The target is a DUF465 domain-containing protein from Sphingomonadales.

Target sequence: MSEHGQDLHSLFPQATDRLHDLKLNDAHFRTLADRYHALLGEITPIEDGTAPASDERLEDLKKQRLALLDQIGTLIAAEPA

Starting antibody Fv, numbered sequentially along each chain: VH: QVQLQQSDAELVKPGASVKISCKASGYKFIVSDIHWAKQKPEQGLEWIGYILVFAGLTKYNEKFKGKATLTADKSSSTAYMQLNSLTSEDSAVYFCKRDGMKHWGQGTTLTVSS VL: DIQMTQSPASLSVSVGETVTITCRASENIEKYFAWYQQKQGKSPQLLVYAISRLADGVPSRFSGSGSGTQYSLKINSLQSEDFGSYYCQHNYGYNITFGGGTRLEIK

This is the structural model for those sequences.
Amino acid sequence: MSEHGQDLHSLFPQATDRLHDLKLNDAHFRTLADRYHALLGEITPIEDGTAPASDERLEDLKKQRLALLDQIGTLIAAEPA
Amino acid sequence: QVQLQQSDAELVKPGASVKISCKASGYKFIVSDIHWAKQKPEQGLEWIGYILVFAGLTKYNEKFKGKATLTADKSSSTAYMQLNSLTSEDSAVYFCKRDGMKHWGQGTTLTVSS
Amino acid sequence: DIQMTQSPASLSVSVGETVTITCRASENIEKYFAWYQQKQGKSPQLLVYAISRLADGVPSRFSGSGSGTQYSLKINSLQSEDFGSYYCQHNYGYNITFGGGTRLEIK
């Protein structure tokens, strides 16, 4: 999926089963994951040099990426209900 | 003002290791990646690899696997490249570069000489 | 792996002349193509990206073109600050390849 290896399974390699469970059972997780993938779709063309962006814009997008990853990481670490 | 300040030139003997630093300022280091490139006279530029700072995730050009090791220290906003088992073929200028299109370090000259 | 073959390797020209530098890719690389300028003792600086888009602050006397496997950088009415080295680059998913470079010198 991501040429840069930034899909959620690559970033959380020891949480494969937990990620699968969250995808099936947690609507909030699915919302965060969808937003994360949309954000990667915006970042990747800039990094590959095919879409224009200022360095400031790219940094802002990457700050948003980190914030989403922090939220997703919290869900991964939380115990299943 | 984004700056990438690299460590000073190194003169080392064959077989040694060296660790080149790249200190970032003027932007949020942890959200970015740092790339490294090698430039020999008359041979142009070669990409070595990158590190995704927040995750510590690295990717290397196959030519440099085993030669280069990329790390980052989030608390000091500094990226590092260690080069091992140095030979005269490793003599070059090495650059760090942040993600995006514009910001390169000034280069670090490595001379491997007996 | 994609190889980038750049020509000429060096070129001696006078201020005011028009120069074309070429780069041939070993396979079709679509829009994943850029040009960098490097002054002696300095780091490379982005000049053109996505084949033909000028980076911010680059004068309009520079233009990029090409498709498929063949790409060019043109410098119209060359200025004294344009002397230096030029590199083509392919970048897809951070699988990065540079051309061998073209040294542009004052005649």

Every structure and outcome here is computed by a prediction model, and none is measured in an assay.

## Step 1: Across both chains

What happens with heavy-chain K to T at position 28, heavy-chain M to L at 101 and light-chain Y to L at 94?

Prediction: The modelled interaction gets weaker, and the variant has no reliable pose. Originally, heavy-chain K28 meets target E59 and K63, heavy-chain M101 touches target G49, and light-chain Y94 hydrogen-bonds to target E47. Leucine cannot make that bond, but any of the changes could be responsible.

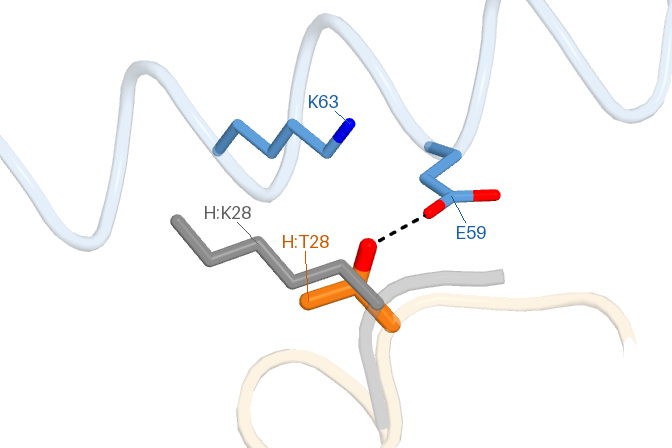
Heavy-chain K to T at 28 near target E59 and K63, with the old side chain gray, the new orange and target residues blue. Only one of the repeated predictions is pictured each time, with dashes for its possible hydrogen bonds; the discussion ignores those that don't recur across predictions.

## Step 2: Glutamates in the heavy chain

How does the heavy chain take V to E at position 31, D to E at 33 and M to L at 101?

Prediction: The variant is far less likely to bind, by the model, and cannot be placed with confidence. Heavy-chain V31 had packed against target K62, K63 and L66, while heavy-chain D33 lay near target E47. Burying a charge or extending one acid toward another could be costly.

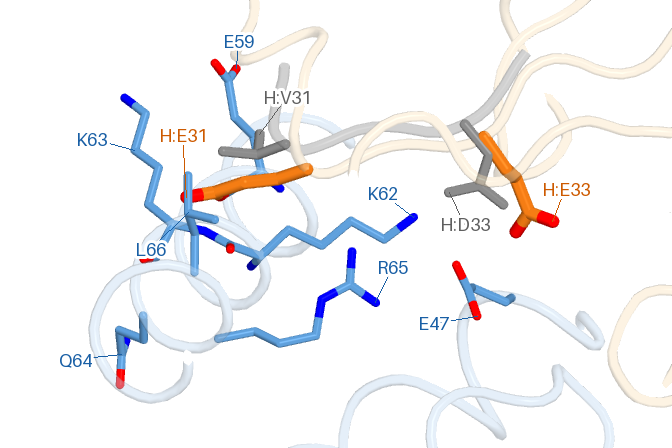
Heavy-chain V to E at 31 and D to E at 33, overlaid on the earlier pose near target E47 and K62 to L66.

## Step 3: Serine and arginine

What about heavy-chain G to S at position 100 with light-chain Y to R at 49?

Prediction: The pair is predicted to strengthen binding and becomes the current lead. In CDR-H3, G100 only grazed target L58, whereas S100 packs against target E47. Neighbouring M101 gains target L58 and E59, suggesting a better-seated loop. Light-chain R49, in the framework, touches target P52 as tyrosine did. This step cannot separate the two changes.

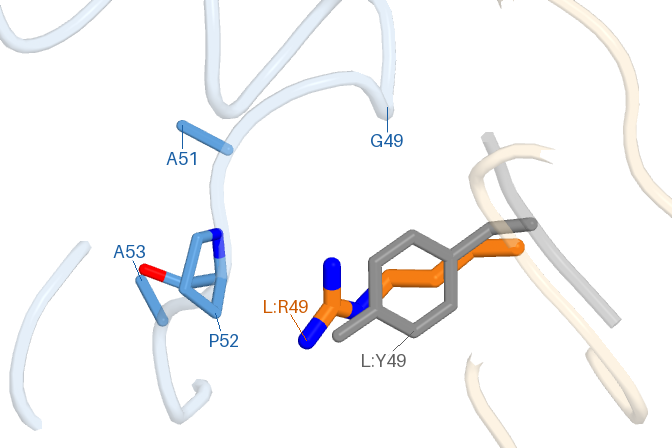
Light-chain Y to R at 49 beside target G49, A51, P52 and A53.

## Step 4: A hydroxyl in CDR-L1

What follows from light-chain Y to F at position 32?

Prediction: It underperforms the current lead in silico. Both rings pack against target D48 and T50, so the local contacts do not explain why. Elsewhere, light-chain G93 loses its backbone hydrogen bond to target D48, and heavy-chain K102 its bond to target D55. The hydroxyl may help position the binder.

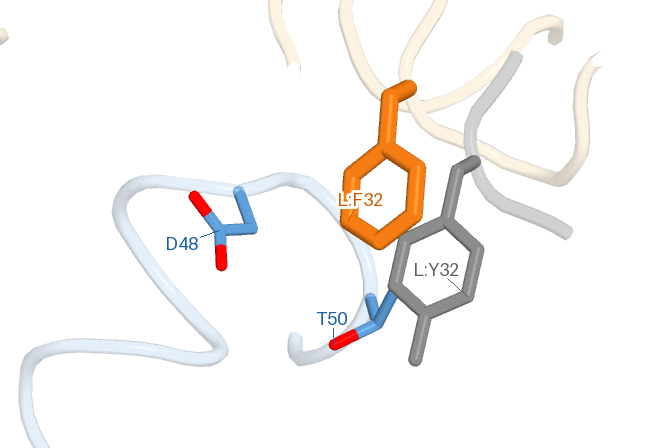
Light-chain Y to F at 32 against target D48 and T50.

## Step 5: Hydrophobic swaps

What if that light-chain Y to F at position 32 joins heavy-chain V to F at 31 and L to I at 57?

Prediction: This is a much poorer predicted binder, with no dependable pose. Heavy-chain L57 had little contact to lose, but V31 sat against target K62 and K63, where a ring may be too bulky. The light-chain change was already unfavourable alone.

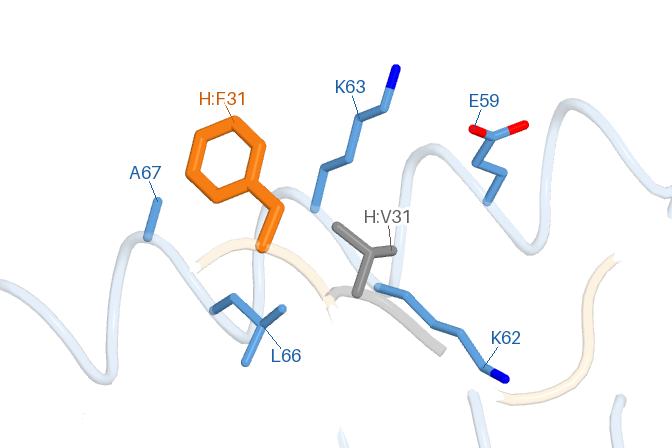
Heavy-chain V to F at 31 near target E59, K62, K63, L66 and A67.

## Step 6: Three tyrosines

What comes of heavy-chain Y to D at position 27, heavy-chain Y to F at 50 and light-chain Y to K at 32?

Prediction: The modelled interaction gets much weaker, and its geometry is uncertain. Heavy-chain Y27 only brushed target E59. The other changes remove the heavy-chain Y50 hydroxyl, which bonded to the target H4 backbone, and the light-chain ring lying on target D48 and T50. Either loss could matter.

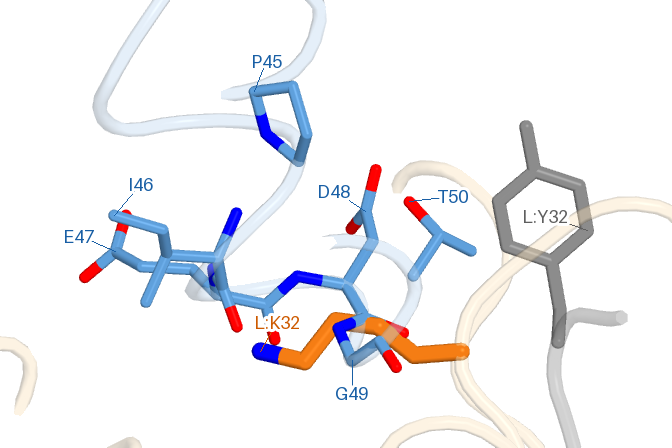
Light-chain Y to K at 32, overlaid on the earlier pose beside target P45 to T50.

## Step 7: A ring in CDR-L3

How does light-chain N to F at position 91 fare?

Prediction: It is predicted to weaken binding, and no convincing pose emerges. Light-chain N91 hydrogen-bonded to the backbone of target E47. Phenylalanine is larger and lacks the amide, so this spot probably suits a compact polar residue.

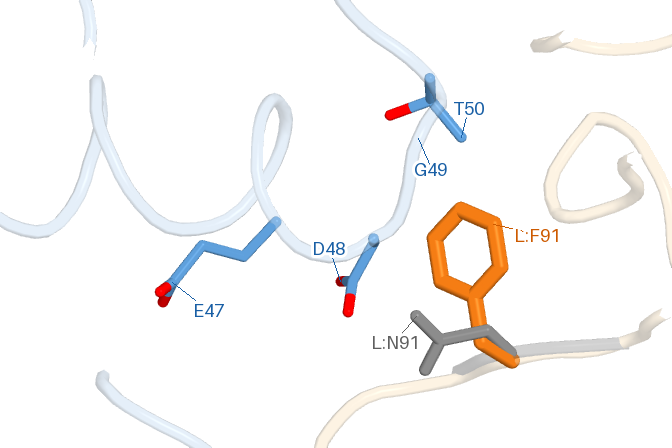
Light-chain N to F at 91, overlaid on the earlier pose beside target E47 to T50.

## Step 8: CDR-H2 and CDR-H3

What do heavy-chain L to Q at position 52, F to Y at 54 and K to R at 102 do together?

Prediction: They give a better predicted binder, now the current lead. Heavy-chain Q52 trades leucine's packing on target Q6 for hydrogen bonds to the target H4 and G5 backbone. Heavy-chain Y54 gives up target L11, keeps L66 and L69, and bonds to the L69 backbone. Heavy-chain R102 forms a salt bridge with target D55, replacing a backbone hydrogen bond. Each finds a polar partner, so the credit cannot be divided.

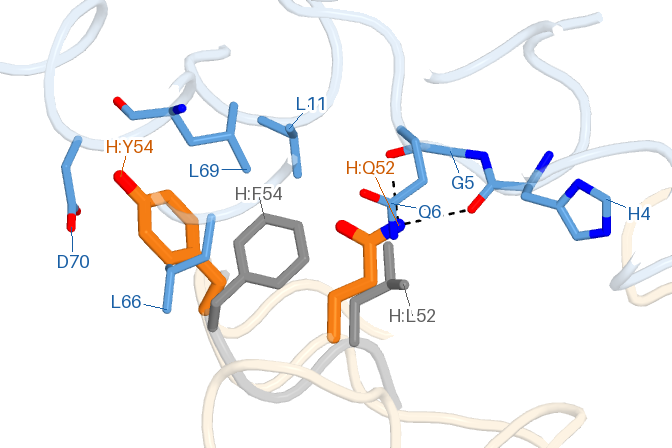
Heavy-chain F to Y at 54 and L to Q at 52 among target H4, G5, Q6, L11, L66, L69 and D70.

## Step 9: Branched residues and proline

What results from heavy-chain S to V at position 32, light-chain R to I at 49 and light-chain G to P at 93?

Prediction: Binding becomes far less likely, by the model, which settles on no pose. Heavy-chain S32 skimmed target K62, and light-chain R49 touched target P52. Light-chain G93 made a backbone hydrogen bond to target D48. Proline lacks a backbone NH and stiffens loops, making it a plausible but unproven culprit.

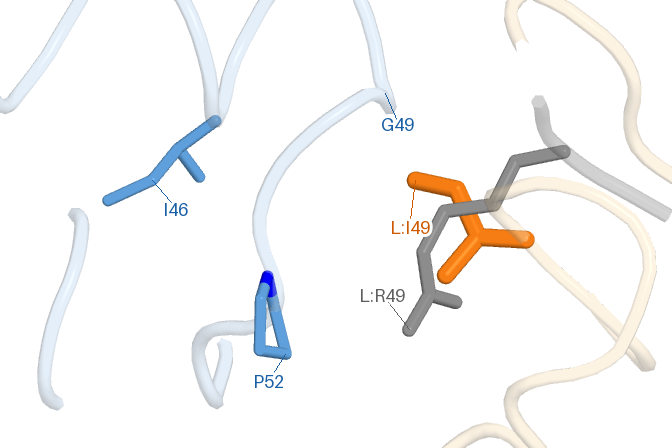
Light-chain R to I at 49 near target I46, G49 and P52.

## Step 10: Charges for rings

And heavy-chain Y to R at position 27 with light-chain Y to D at 32?

Prediction: The variant badly underperforms in silico and has no trustworthy pose. Heavy-chain Y27 was peripheral, beside target E59. The light-chain change puts an acid where a ring packed on acidic target D48. Since F and K also appear in poorer variants, this position may need tyrosine specifically.

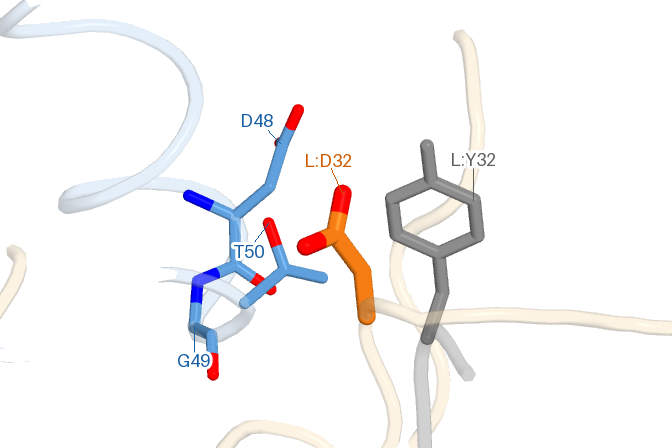
Light-chain Y to D at 32, overlaid on the earlier pose beside target D48, G49 and T50.

## Step 11: An amide in CDR-H1

What is the effect of heavy-chain I to Q at position 30?

Prediction: The modelled interaction gets stronger, and this becomes the current lead. Both side chains pack on target L66, so that contact offers no explanation. The gain may be indirect: heavy-chain Q52 and L57 now pack on target L11, and Y54 on target F12, although Q52 loses its bond to target G5.

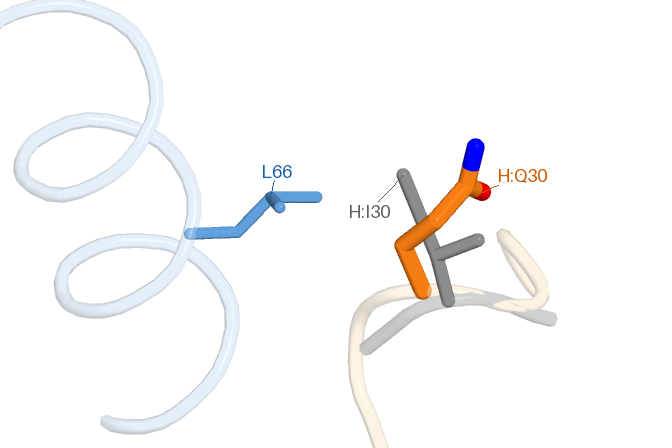
Heavy-chain I to Q at 30 beside target L66.

## Step 12: Glycine in CDR-H3

What happens when heavy-chain S returns to G at position 100?

Prediction: This single change is predicted to weaken binding sharply. In the current lead, heavy-chain S100 packs on target E47 and hydrogen-bonds to it, while glycine hardly reaches it. Light-chain Y94 also loses its packing on E47, and G93 its bond to target D48. The serine appears to anchor this acidic patch.

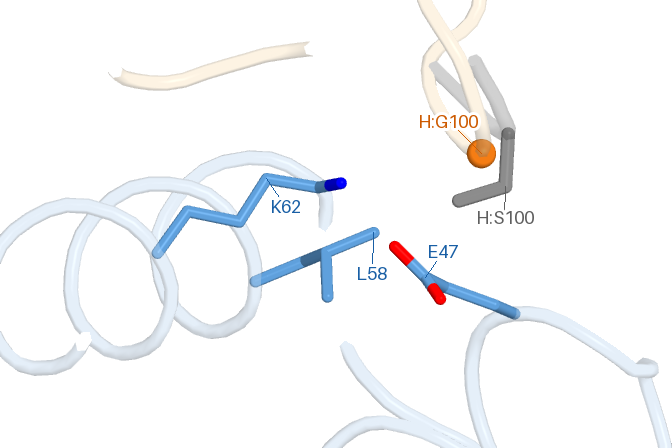
Heavy-chain S to G at 100 near target E47, L58 and K62.

## Step 13: Both CDR3 loops

What if heavy-chain S to G at position 100 comes with light-chain G to S at 93 and I to Y at 96?

Prediction: The result is a far poorer predicted binder. Light-chain S93 retains the backbone bond to target D48, and neither residue at 96 steadily contacts the target. The heavy-chain bond to target E47 is gone, which probably accounts for much of the drop.

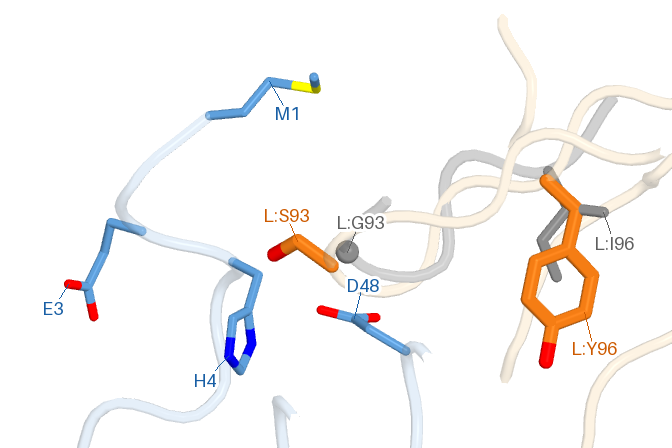
Light-chain G to S at 93 and I to Y at 96, shown with target M1, E3, H4 and D48.

## Step 14: Neighbours in CDR-L3

How do light-chain G to S at position 93 and Y to L at 94 compare with the current lead?

Prediction: The variant is less likely to bind, by the model. Light-chain S93 keeps the bond to target D48 and adds packing on target E3 and H4. Light-chain L94, however, loses tyrosine's hydrogen bond and packing with target E47, the likelier cause.

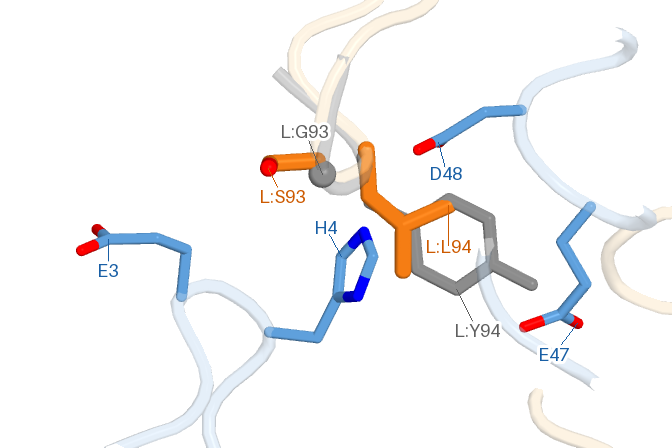
Light-chain G to S at 93 and Y to L at 94 near target E3, H4, E47 and D48.

## Step 15: A charge reversal

What does heavy-chain D to K at position 33 do alongside light-chain G to S at 93?

Prediction: The modelled interaction weakens greatly. Heavy-chain K33 preserves aspartate's hydrogen bond to target Q6 but sits near the like charge of target R65, and heavy-chain S100 loses target E47. Those costs seem to outweigh the new bond from light-chain S93 to target H4.

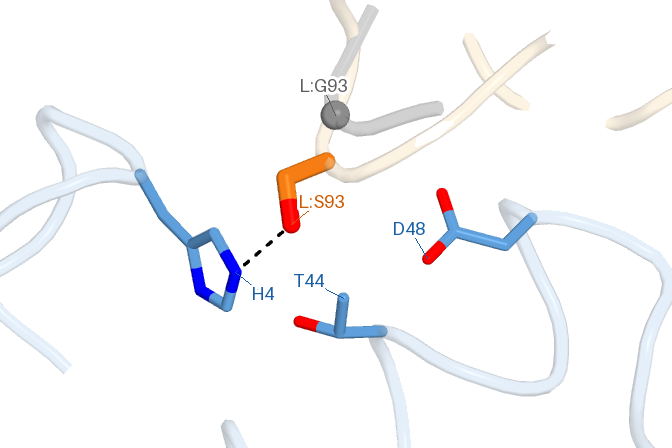
Light-chain G to S at 93 near target H4, T44 and D48.

## Step 16: Two starting residues

What about heavy-chain S to G at position 100 with light-chain R to Y at 49?

Prediction: The pair strongly underperforms in silico. Heavy-chain G100 has no steady contact, forfeiting serine's hold on target E47. Light-chain Y49, like arginine, makes only glancing contact around target G49. The serine loss probably dominates, given step 12.

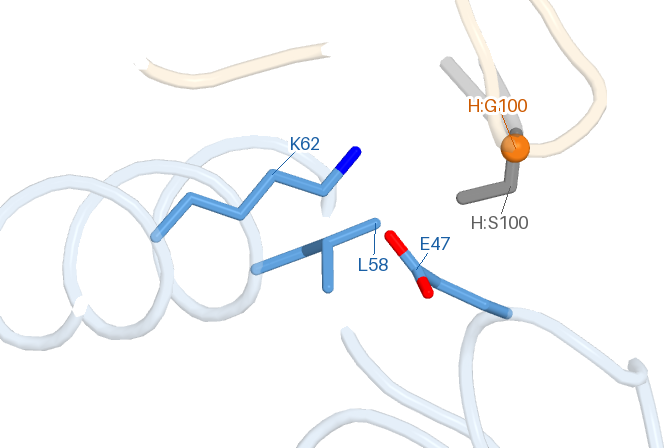
Heavy-chain S to G at 100, shown with target E47, L58 and K62.

## Step 17: CDR-H1 and the framework

What follows from heavy-chain K to T at position 28, heavy-chain D to K at 33 and light-chain R to Y at 49?

Prediction: Predicted binding is much weaker. Light-chain Y49 gains packing on target G49 and P52, but heavy-chain T28 loses target L66 and K33 lacks aspartate's bond to target Q6. Heavy-chain S100 again loses target E47, as in step 15, hinting that lysine at 33 disturbs this anchor.

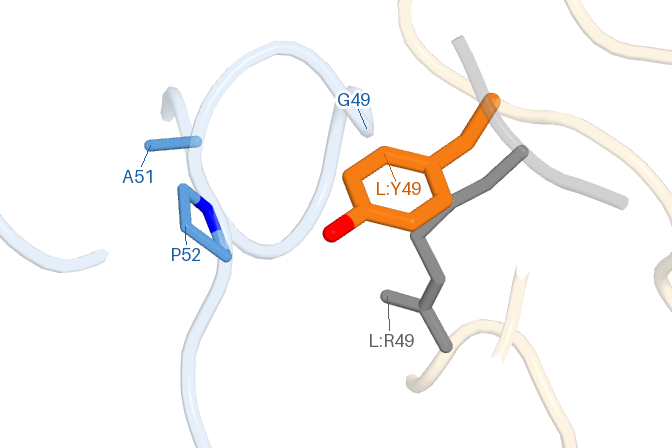
Light-chain R to Y at 49 beside target G49, A51 and P52.

## What the predictions favour

The best design is the lead from step 11, a far better predicted binder than the start, with a confidently modelled interface. It carries heavy-chain Q30, Q52, Y54, S100 and R102, plus light-chain R49.

Final sequence: VH: QVQLQQSDAELVKPGASVKISCKASGYKFQVSDIHWAKQKPEQGLEWIGYIQVYAGLTKYNEKFKGKATLTADKSSSTAYMQLNSLTSEDSAVYFCKRDSMRHWGQGTTLTVSS VL: DIQMTQSPASLSVSVGETVTITCRASENIEKYFAWYQQKQGKSPQLLVRAISRLADGVPSRFSGSGSGTQYSLKINSLQSEDFGSYYCQHNYGYNITFGGGTRLEIK

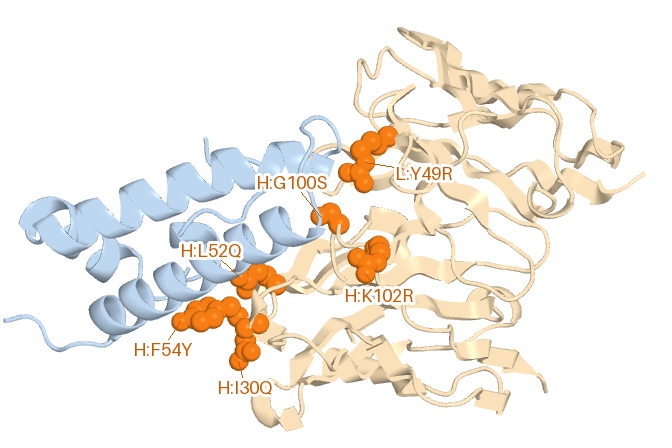
The final complex, target pale blue and binder pale orange, with side chains that differ from the start as orange spheres.

The predictions favour hydrogen-bonding partners around target E47 and D48: serine at heavy-chain 100, asparagine at light-chain 91, and tyrosines at light-chain 32 and 94. Single changes support the first three of these.

Along the target's helical face, the favoured design pairs opposite charges: heavy-chain R102, R98 and D99 meet target D55, E59 and K62, respectively. Compact heavy-chain V31 fits against target K62 and K63. At the hydrophobic patch of target L11, F12, L66 and L69, the model favours side chains that combine packing with a polar tip, namely heavy-chain Q30, Q52 and Y54, with Y54 also bonding to target D70.

The clearest changes to avoid are glycine at heavy-chain 100 and phenylalanine at light-chain 32 or 91. Lysine at heavy-chain 33, bulk or charge at heavy-chain 31, proline at light-chain 93 and leucine at light-chain 94 also look unfavourable in the model, though each appears only alongside other changes.